# Fitting a nanobody to the arginine repressor

The starting design is a 125-residue nanobody that rests its CDR2 and CDR3 loops on the strands and neighbouring helices of its target, the arginine repressor. Every structure and binding effect here is inferred by computation, and none is measured.

Target sequence: MSTKQYRQETIRKMIEQGHFHTQREIIAVLTKKGIQINQGTLSKDFKALHVLKIRASDGRFKYVIPRYYSSETQDELVEREVRDFVAGVEDATNMVVLKTSAGHASGVCETIDRAAWPEVVGTIAGENTILLISKSPQQAKKLKKRIEKILEDKRDTL

Starting nanobody: QVQLQESGGGLVQPGGSLRLSCAASGFTFSSYGMSWVRQAPGEGREWVSYINHNSRFIYYADSVKGRFTIARDNVKNTLYLLMDSLKSDDTAVYYCARSRPYSFRYKNLDTLAVWGQGTQVTVSS

Predicted starting complex, target first:
Amino acid sequence: MSTKQYRQETIRKMIEQGHFHTQREIIAVLTKKGIQINQGTLSKDFKALHVLKIRASDGRFKYVIPRYYSSETQDELVEREVRDFVAGVEDATNMVVLKTSAGHASGVCETIDRAAWPEVVGTIAGENTILLISKSPQQAKKLKKRIEKILEDKRDTL
Amino acid sequence: QVQLQESGGGLVQPGGSLRLSCAASGFTFSSYGMSWVRQAPGEGREWVSYINHNSRFIYYADSVKGRFTIARDNVKNTLYLLMDSLKSDDTAVYYCARSRPYSFRYKNLDTLAVWGQGTQVTVSS
Repeated sequence: MSTKQYRQETIRKMIEQGHFHTQREIIAVLTKKGIQINQGTLSKDFKALHVLKIRASDGRFKYVIPRYYSSETQDELVEREVRDFVAGVEDATNMVVLKTSAGHASGVCETIDRAAWPEVVGTIAGENTILLISKSPQQAKKLKKRIEKILEDKRDTL
Repeated sequence: QVQLQESGGGLVQPGGSLRLSCAASGFTFSSYGMSWVRQAPGEGREWVSYINHNSRFIYYADSVKGRFTIARDNVKNTLYLLMDSLKSDDTAVYYCARSRPYSFRYKNLDTLAVWGQGTQVTVSS
């Protein structure tokens, strides 16, 4: 893998997995990873990676790669969607309930469906709530723990 | 030893402000949603506000919306309640409480397993 290929792969993973609002933030993280880059080179890399600057729901700008160009696995995508939009998780017998940001339940639910987790028999989404159906209470508890592990990666960012 | 310790209560005039703090120890603070609950003299406990583990989901009782602000600092393991435009009806003992991990059932007080000792807020002219 060339130096350029390694740098661009690192940038892609950072943007797919993290939340960055300025180029300076991205350069700072790259420097910590041992990659020296100026803003001009970063802008060329953004163009090559199809990085967009969009307005997030909180009104701040952020950098994203559209799904059409993303290299994320289905597991990585569902984990990001859960981290970004799921407020919490509860089990009820053989079911798991996820509470989401309003208007995001269907999108998160679709990514869960595509992940094909063995604990999930089926799903239904409303506006702010996802119902995940498992075969048994034991499978629902396993599914709840899976969701909790994903949510655990969120710490002191706000 | 799991502990929650409130502070910052006191006597304040109507229209005044107070900032309550809740110091948490003995558990991974950043894995839990946190609530403020109050109890006025001679009354039951009333849910006031909730903040989830990462501060992305925040809810208030209708009686305090626009006047109270909940916040948390996961580095300092501290929960806050900023109370503005205080009214006599806000007089109560204020408790911080810990939810189940990653719970969203924030209005249901029986899901709150860990409570602080409370801090008195008195709004009087």

Numbering runs sequentially along each chain and follows no antibody scheme. In the binder's CDR3, Y102 forms a backbone-to-backbone hydrogen bond with target V89 and leans on helix residues E148, L151 and E152. Binder F104 covers target G88, V89, E90, V97 and K99, while binder S103 and R105 meet E90. In CDR2, R56 hydrogen-bonds to the backbone of target D84, and F57 lies against target V86, A87, T100 and S101.

## Between the strands and the helix

Does the binder stick better with H to F at position 53, F to L at 57, P to K at 101 and Y to F at 102? Yes, predicted binding improves, and this mutant becomes the current lead. Where H53 only grazed the target, F53 settles on its A87 and L151, nonpolar partners that suit a phenyl ring. K101 gains a salt bridge with target E152, and L57 rests on target A87 and K99. F102 gives up tyrosine's hydrogen bond to the E152 backbone but keeps the other contacts. The substitutions arrive together, so none can claim the gain.

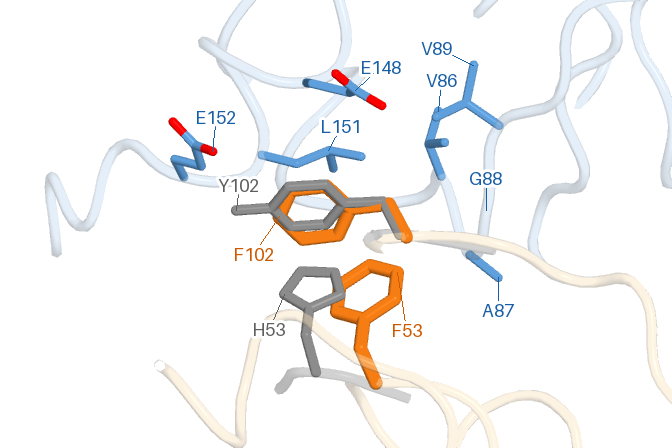
Y to F at 102 and H to F at 53 near target A87, V89 and L151, with old side chains gray, new ones orange and target residues blue. The close-ups each come from a single predicted structure, whose polar contacts are dashed; only those that persist from model to model count as bonds in the text.

Do F to R at position 102 and F to S at 104 improve binding, or are they a liability? They are predicted to be a severe liability. The two rings covered the target's helix and strands, and the mutant has no reliable placement. Charged arginine and small serine are probably poor replacements for that nonpolar surface.

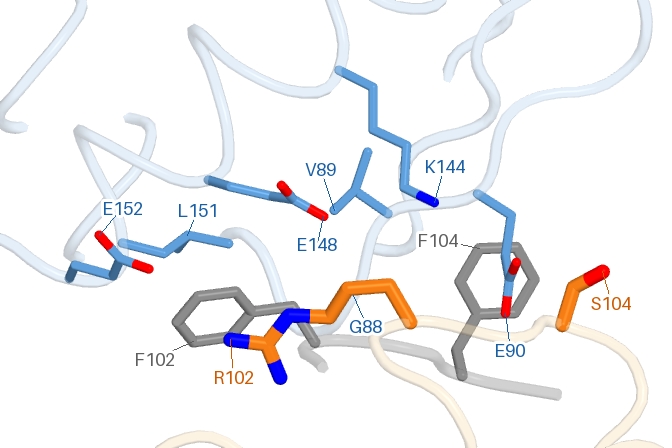
F to R at 102 and F to S at 104, laid onto the lead's pose near target V89, E90 and L151.

Is the mutant with L to F at position 57 and F to W at 102 a stronger or weaker binder than the current lead? Much weaker, by prediction. Yet F57 adds a contact with target T100, and W102 keeps the backbone bond and helix contacts while also pressing on target V89. The contacts do not explain the loss.

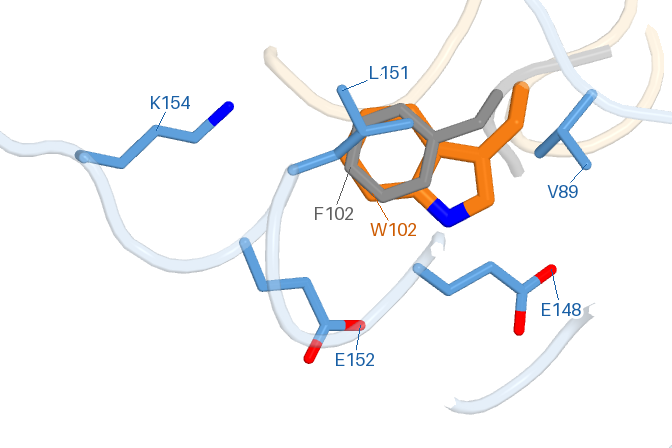
F to W at 102 among target V89, E148, L151 and E152.

Should we expect a boost from N to S at position 52, R to I at 56, F to G at 102 and K to G at 107? No, expect a steep decline. In the lead, N52 and R56 hydrogen-bond to the target backbone at A87 and D84, while K107 has no steady partner. The mutant finds no convincing pose. Removing the F102 ring from the helix is a plausible cause, though this mutant cannot isolate it.

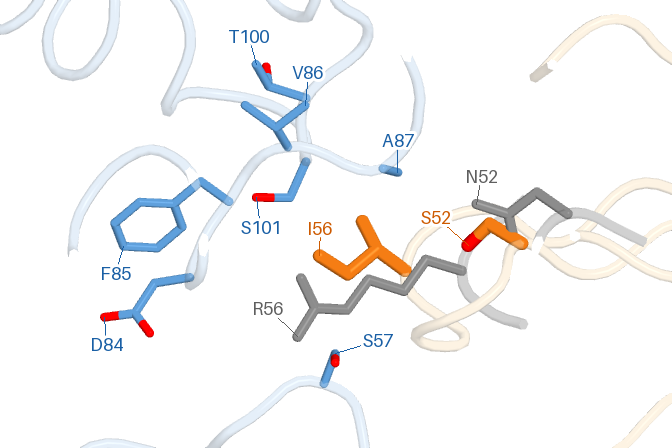
R to I at 56 and N to S at 52 near target D84, F85 and A87.

How does predicted affinity change with F to W at position 53 and F to K at 102? It falls sharply, and no dependable complex emerges. Both original rings touch target L151, so a bulkier ring and a charged chain may together spoil the fit around that leucine.

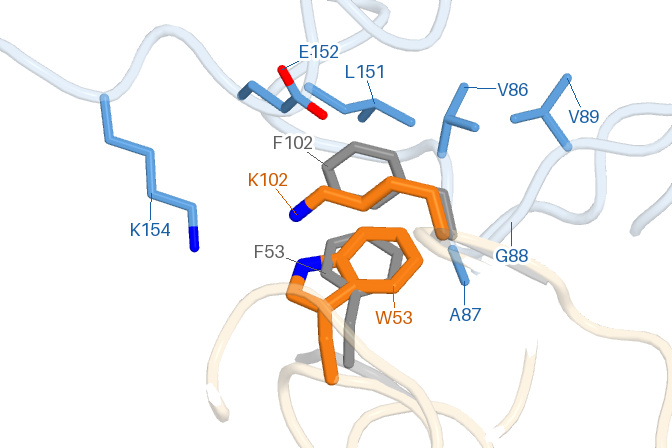
F to K at 102 and F to W at 53 near target A87, V89 and L151.

Does the binder hold on better with F to L at position 53, R to K at 56, K to E at 101 and F to L at 104? No, predicted binding is far worse, and the pose is uncertain. Glutamate would put a negative charge where K101 paired with target E152, and the leucines may cover less of the target than the rings did.

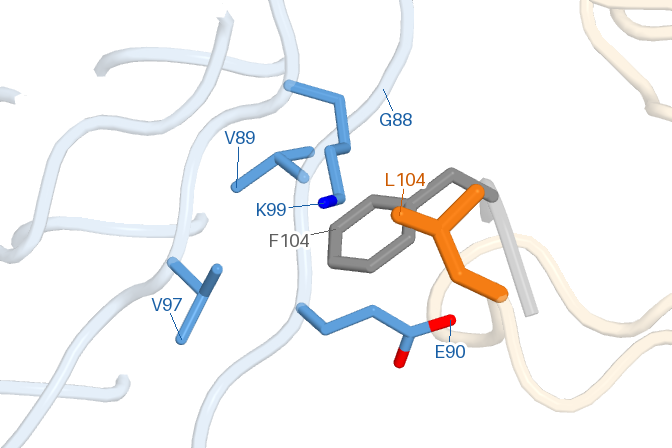
F to L at 104, laid onto the lead's pose beside target G88, V97 and K99.

## CDR1, CDR2 and the contacts at target E90

Are S to N at position 31 and K to G at 107 an improvement or a liability? They improve predicted binding, and both pass into the current lead. S31 had no steady contact, whereas the longer N31 hydrogen-bonds to target K154, and the backbone of binder S30 now does too. An amide oxygen is a natural partner for lysine. Position 107 makes no lasting contact before or after, so its share is unclear.

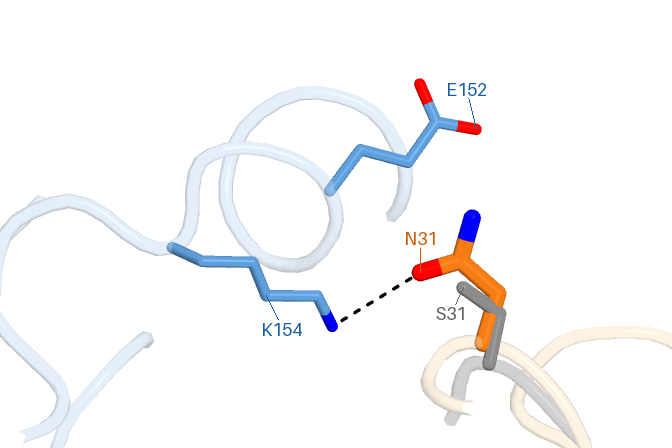
S to N at 31 near target E152 and K154.

With N to S at position 52 and R to I at 56, is the binder stronger or weaker than the current lead? Stronger, as modelled, and this mutant takes over as the lead. The hydrogen bonds to the target backbone at A87 and D84 go, and S52 only brushes A87. In exchange, I56 nestles against target F85, A87 and S101, a largely nonpolar patch, and binder N54 gains a hydrogen bond to the backbone of target V86.

Both substitutions, along with G107, were in the earlier mutant carrying G102. Their presence in the lead points to the missing F102 ring as that mutant's likely problem.

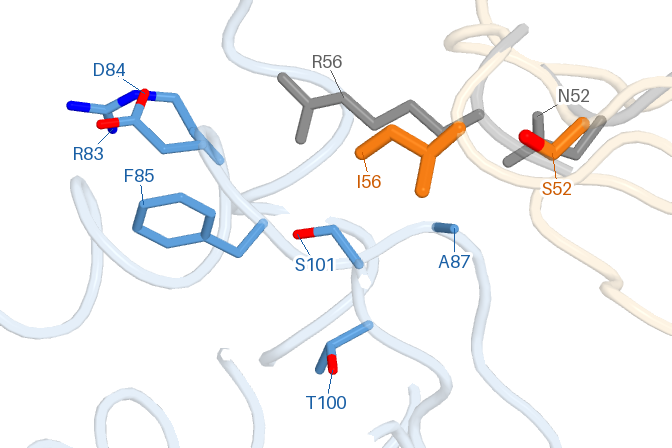
R to I at 56 and N to S at 52 near target D84, F85, A87 and S101.

Should we expect S to K at position 103 and R to N at 105 to boost binding? No, expect a large decline. K103 trades serine's hydrogen bond with target E90 for a salt bridge, but N105 scarcely reaches the glutamate that arginine lay against. Binder S30 and N31 also lose their bonds to target K154, although binder T28 picks up target D156. The new charge pair apparently cannot cover these losses.

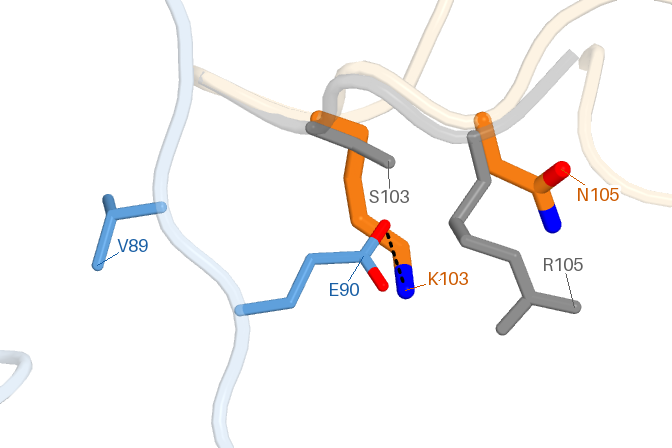
S to K at 103 and R to N at 105 beside target V89 and E90.

## The strand face and its neighbours

What happens to predicted affinity with I to Q at position 56, L to Y at 57, F to N at 102 and F to L at 104? It drops a long way, leaving no trustworthy pose. All four original side chains lay against the target. Polar amides at 56 and 102 probably suit target F85 and L151 poorly, but the effects cannot be separated.

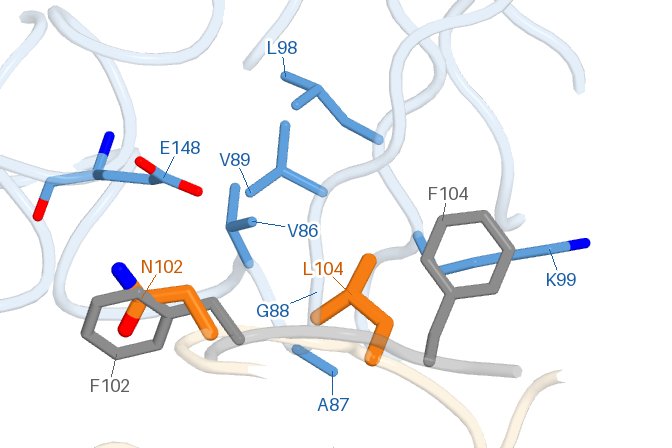
F to L at 104 and F to N at 102, laid onto the lead's pose near target V89, K99 and E148.

Does the binder stick better with S to H at position 30, F to Y at 53, L to I at 57 and F to Y at 104? No, computed binding is much worse. Both tyrosines keep the ring contacts, and Y53 adds a hydrogen bond to the backbone of target V86. However, I57 loses target K99, and both CDR1 bonds to target K154 disappear. Those losses may matter, as may the cost of taking hydroxyl groups out of water.

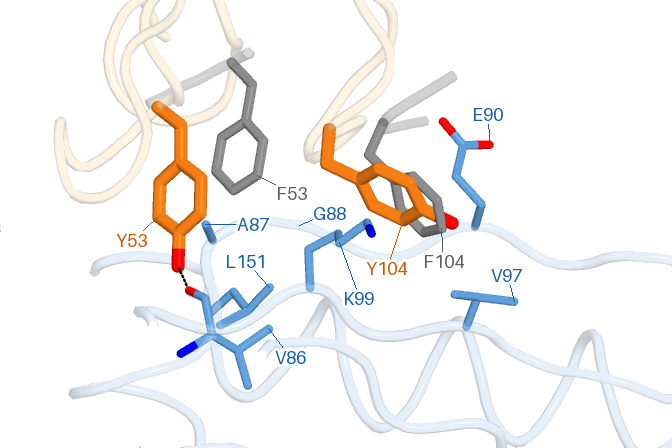
F to Y at 104 and at 53 near target V86, A87, V97 and L151.

Do N to R at position 31, F to G at 102, N to D at 108 and D to G at 110 help or hurt? They are predicted to hurt badly, and the binder has no clear placement. Glycine again removes the ring from the target's helix, while arginine would bring a positive charge toward target K154, the former partner of N31. Binder N108 and D110 had no steady contacts to lose.

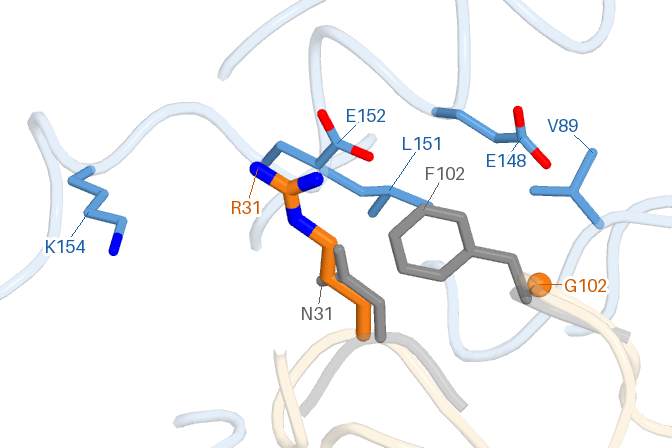
F to G at 102 and N to R at 31 near target L151, E152 and K154.

Is the mutant with F to W at position 53 and N to F at 54 stronger or weaker than the current lead? Far weaker in prediction, with no settled pose. Phenylalanine's side chain cannot hydrogen-bond to target V86 as asparagine's can, and two enlarged neighbours may crowd the surface around target A87.

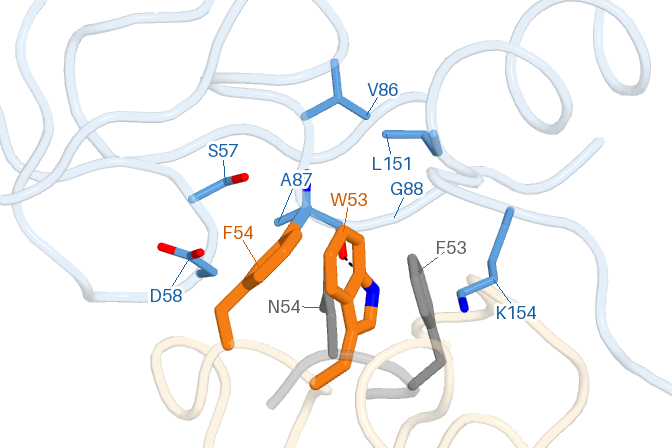
F to W at 53 and N to F at 54 near target V86, A87 and L151.

Is a boost likely from S to E at position 30 and N to A at 54? No, expect binding to decline heavily. E30 touches target K154, but the backbone hydrogen bond is gone and no salt bridge replaces it. A54 loses the bond to target V86, instead touching target S57 and A87 and pairing backbones with target D58. Binder I56 also leaves target F85. The new contacts seem a poor exchange.

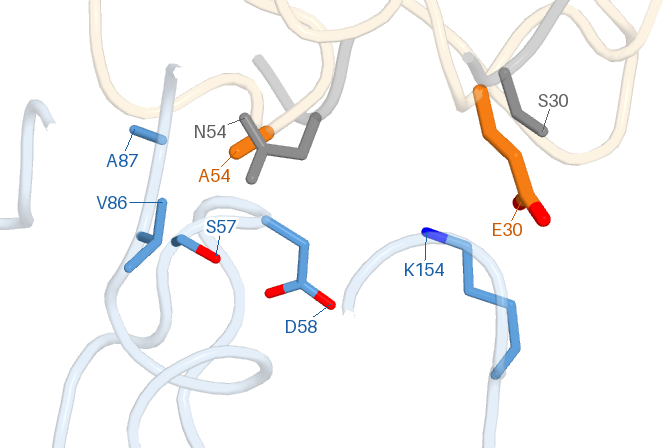
N to A at 54 and S to E at 30 near target D58, V86 and K154.

## CDR2 and CDR3 side by side

How does predicted affinity respond to S to G at position 52, R to K at 100, F to Y at 102 and F to H at 104? It falls steeply. The lead's R100 forms a salt bridge with target E90 that K100 does not keep, and G52 loses a faint touch on target A87. Y102 regains its bond to the backbone of target E152, while H104 meets the same residues with a smaller, more polar ring. The lost bridge and that ring are reasonable suspects.

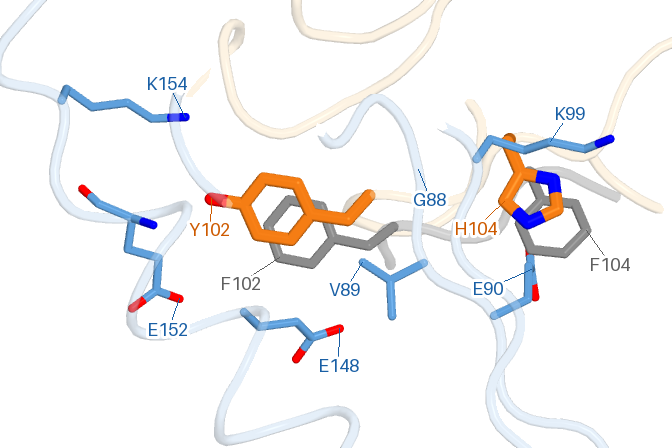
F to Y at 102 and F to H at 104 near target V89, E90, K99 and E152.

Do S to R at position 52 and K to R at 101 make the binder stick better? No, modelled binding is far worse, and the pose is unresolved. Arginine keeps the charge that K101 offered target E152, so the trouble may be shape, either there or where little S52 sat beside target A87.

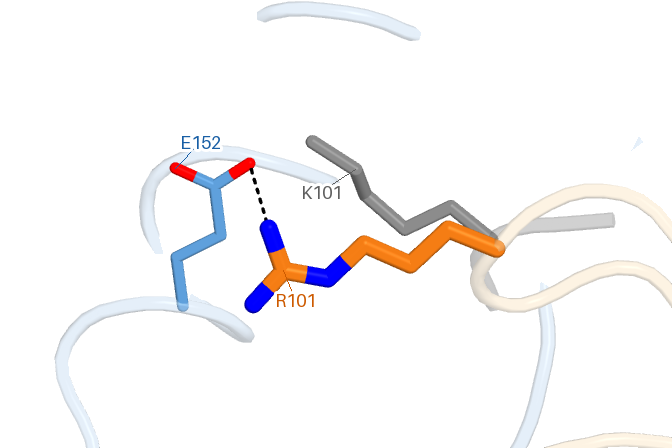
K to R at 101 beside target E152.

Do I to D at position 56 and L to I at 57 improve binding, or are they a liability? They are a major predicted liability. D56 hydrogen-bonds to target S101 but abandons F85 and A87, as might be expected of a carboxylate on a nonpolar patch. I57 keeps leucine's partners. Binder S30 and N31 also shift their bonds from target K154 to D153, which may contribute.

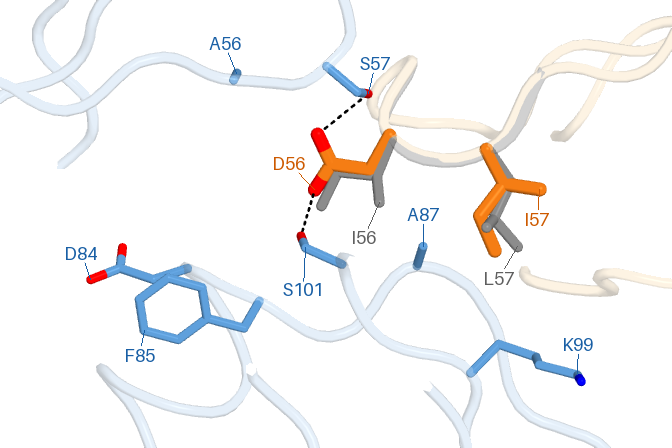
I to D at 56 and L to I at 57 near target F85, K99 and S101, with the old binder laid onto the new pose.

Is the binder stronger or weaker with F to Q at position 53, I to W at 56, F to I at 104 and R to Y at 105? It is predicted to be much weaker, with no credible pose. The rings that covered target L151 and V97 are gone, a bulky indole replaces the isoleucine by target F85, and target E90 loses a positive neighbour. Any of these could be responsible.

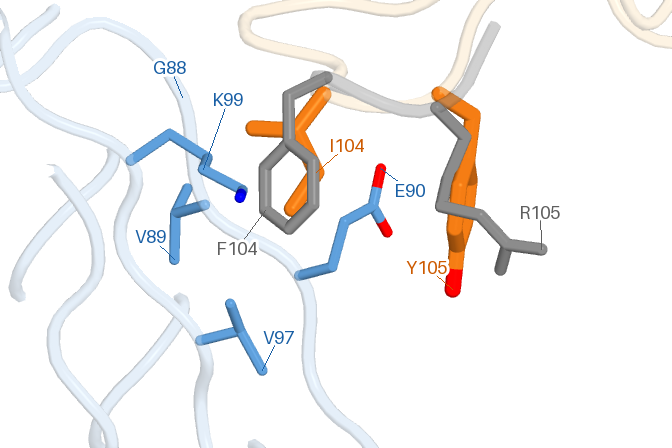
F to I at 104 and R to Y at 105 near target E90, V97 and K99.

## The whole interface

The best design is the lead that took on S52 and I56, and its predicted binding is far better than that of the starting design. It also carries N31, F53, L57, K101, F102 and G107 from the earlier gains.

Final nanobody: QVQLQESGGGLVQPGGSLRLSCAASGFTFSNYGMSWVRQAPGEGREWVSYISFNSILIYYADSVKGRFTIARDNVKNTLYLLMDSLKSDDTAVYYCARSRKFSFRYGNLDTLAVWGQGTQVTVSS

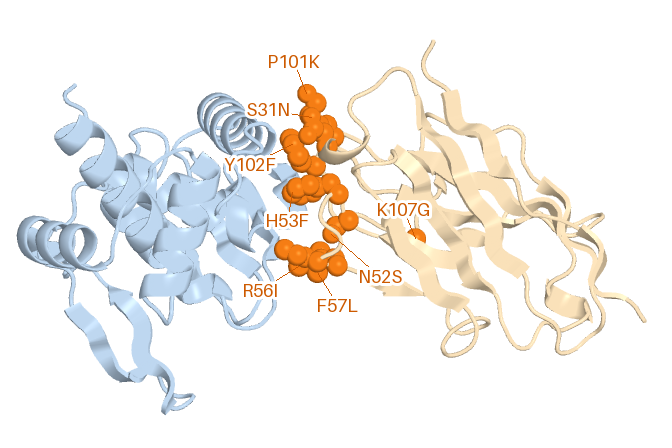
The final complex, with the target pale blue, the binder pale orange and side chains that differ from the start as orange spheres.

The predictions favor a nonpolar centre of well-fitted side chains. Binder F102 lies on the target's helix while its backbone pairs with target V89, F104 covers the strands, and F53 spans target A87 and L151. Beside them, medium aliphatic side chains are favored, with I56 against target F85 and L57 against target A87 and K99.

Around that centre, they favor specific polar partners: binder R100, S103 and R105 at target E90, binder K101 at target E152, binder N54 at the backbone of target V86, and binder N31 and the S30 backbone at target K154.

They disfavor mutants that put tiny, charged or amide residues at binder position 102, replace F104, add bulk at 52 to 54, make 56 polar or lose the bonds to target K154. Even similar-looking replacements appear in mutants that fare badly. Because every mutant combines substitutions, these preferences are firmer as a pattern than at any single position.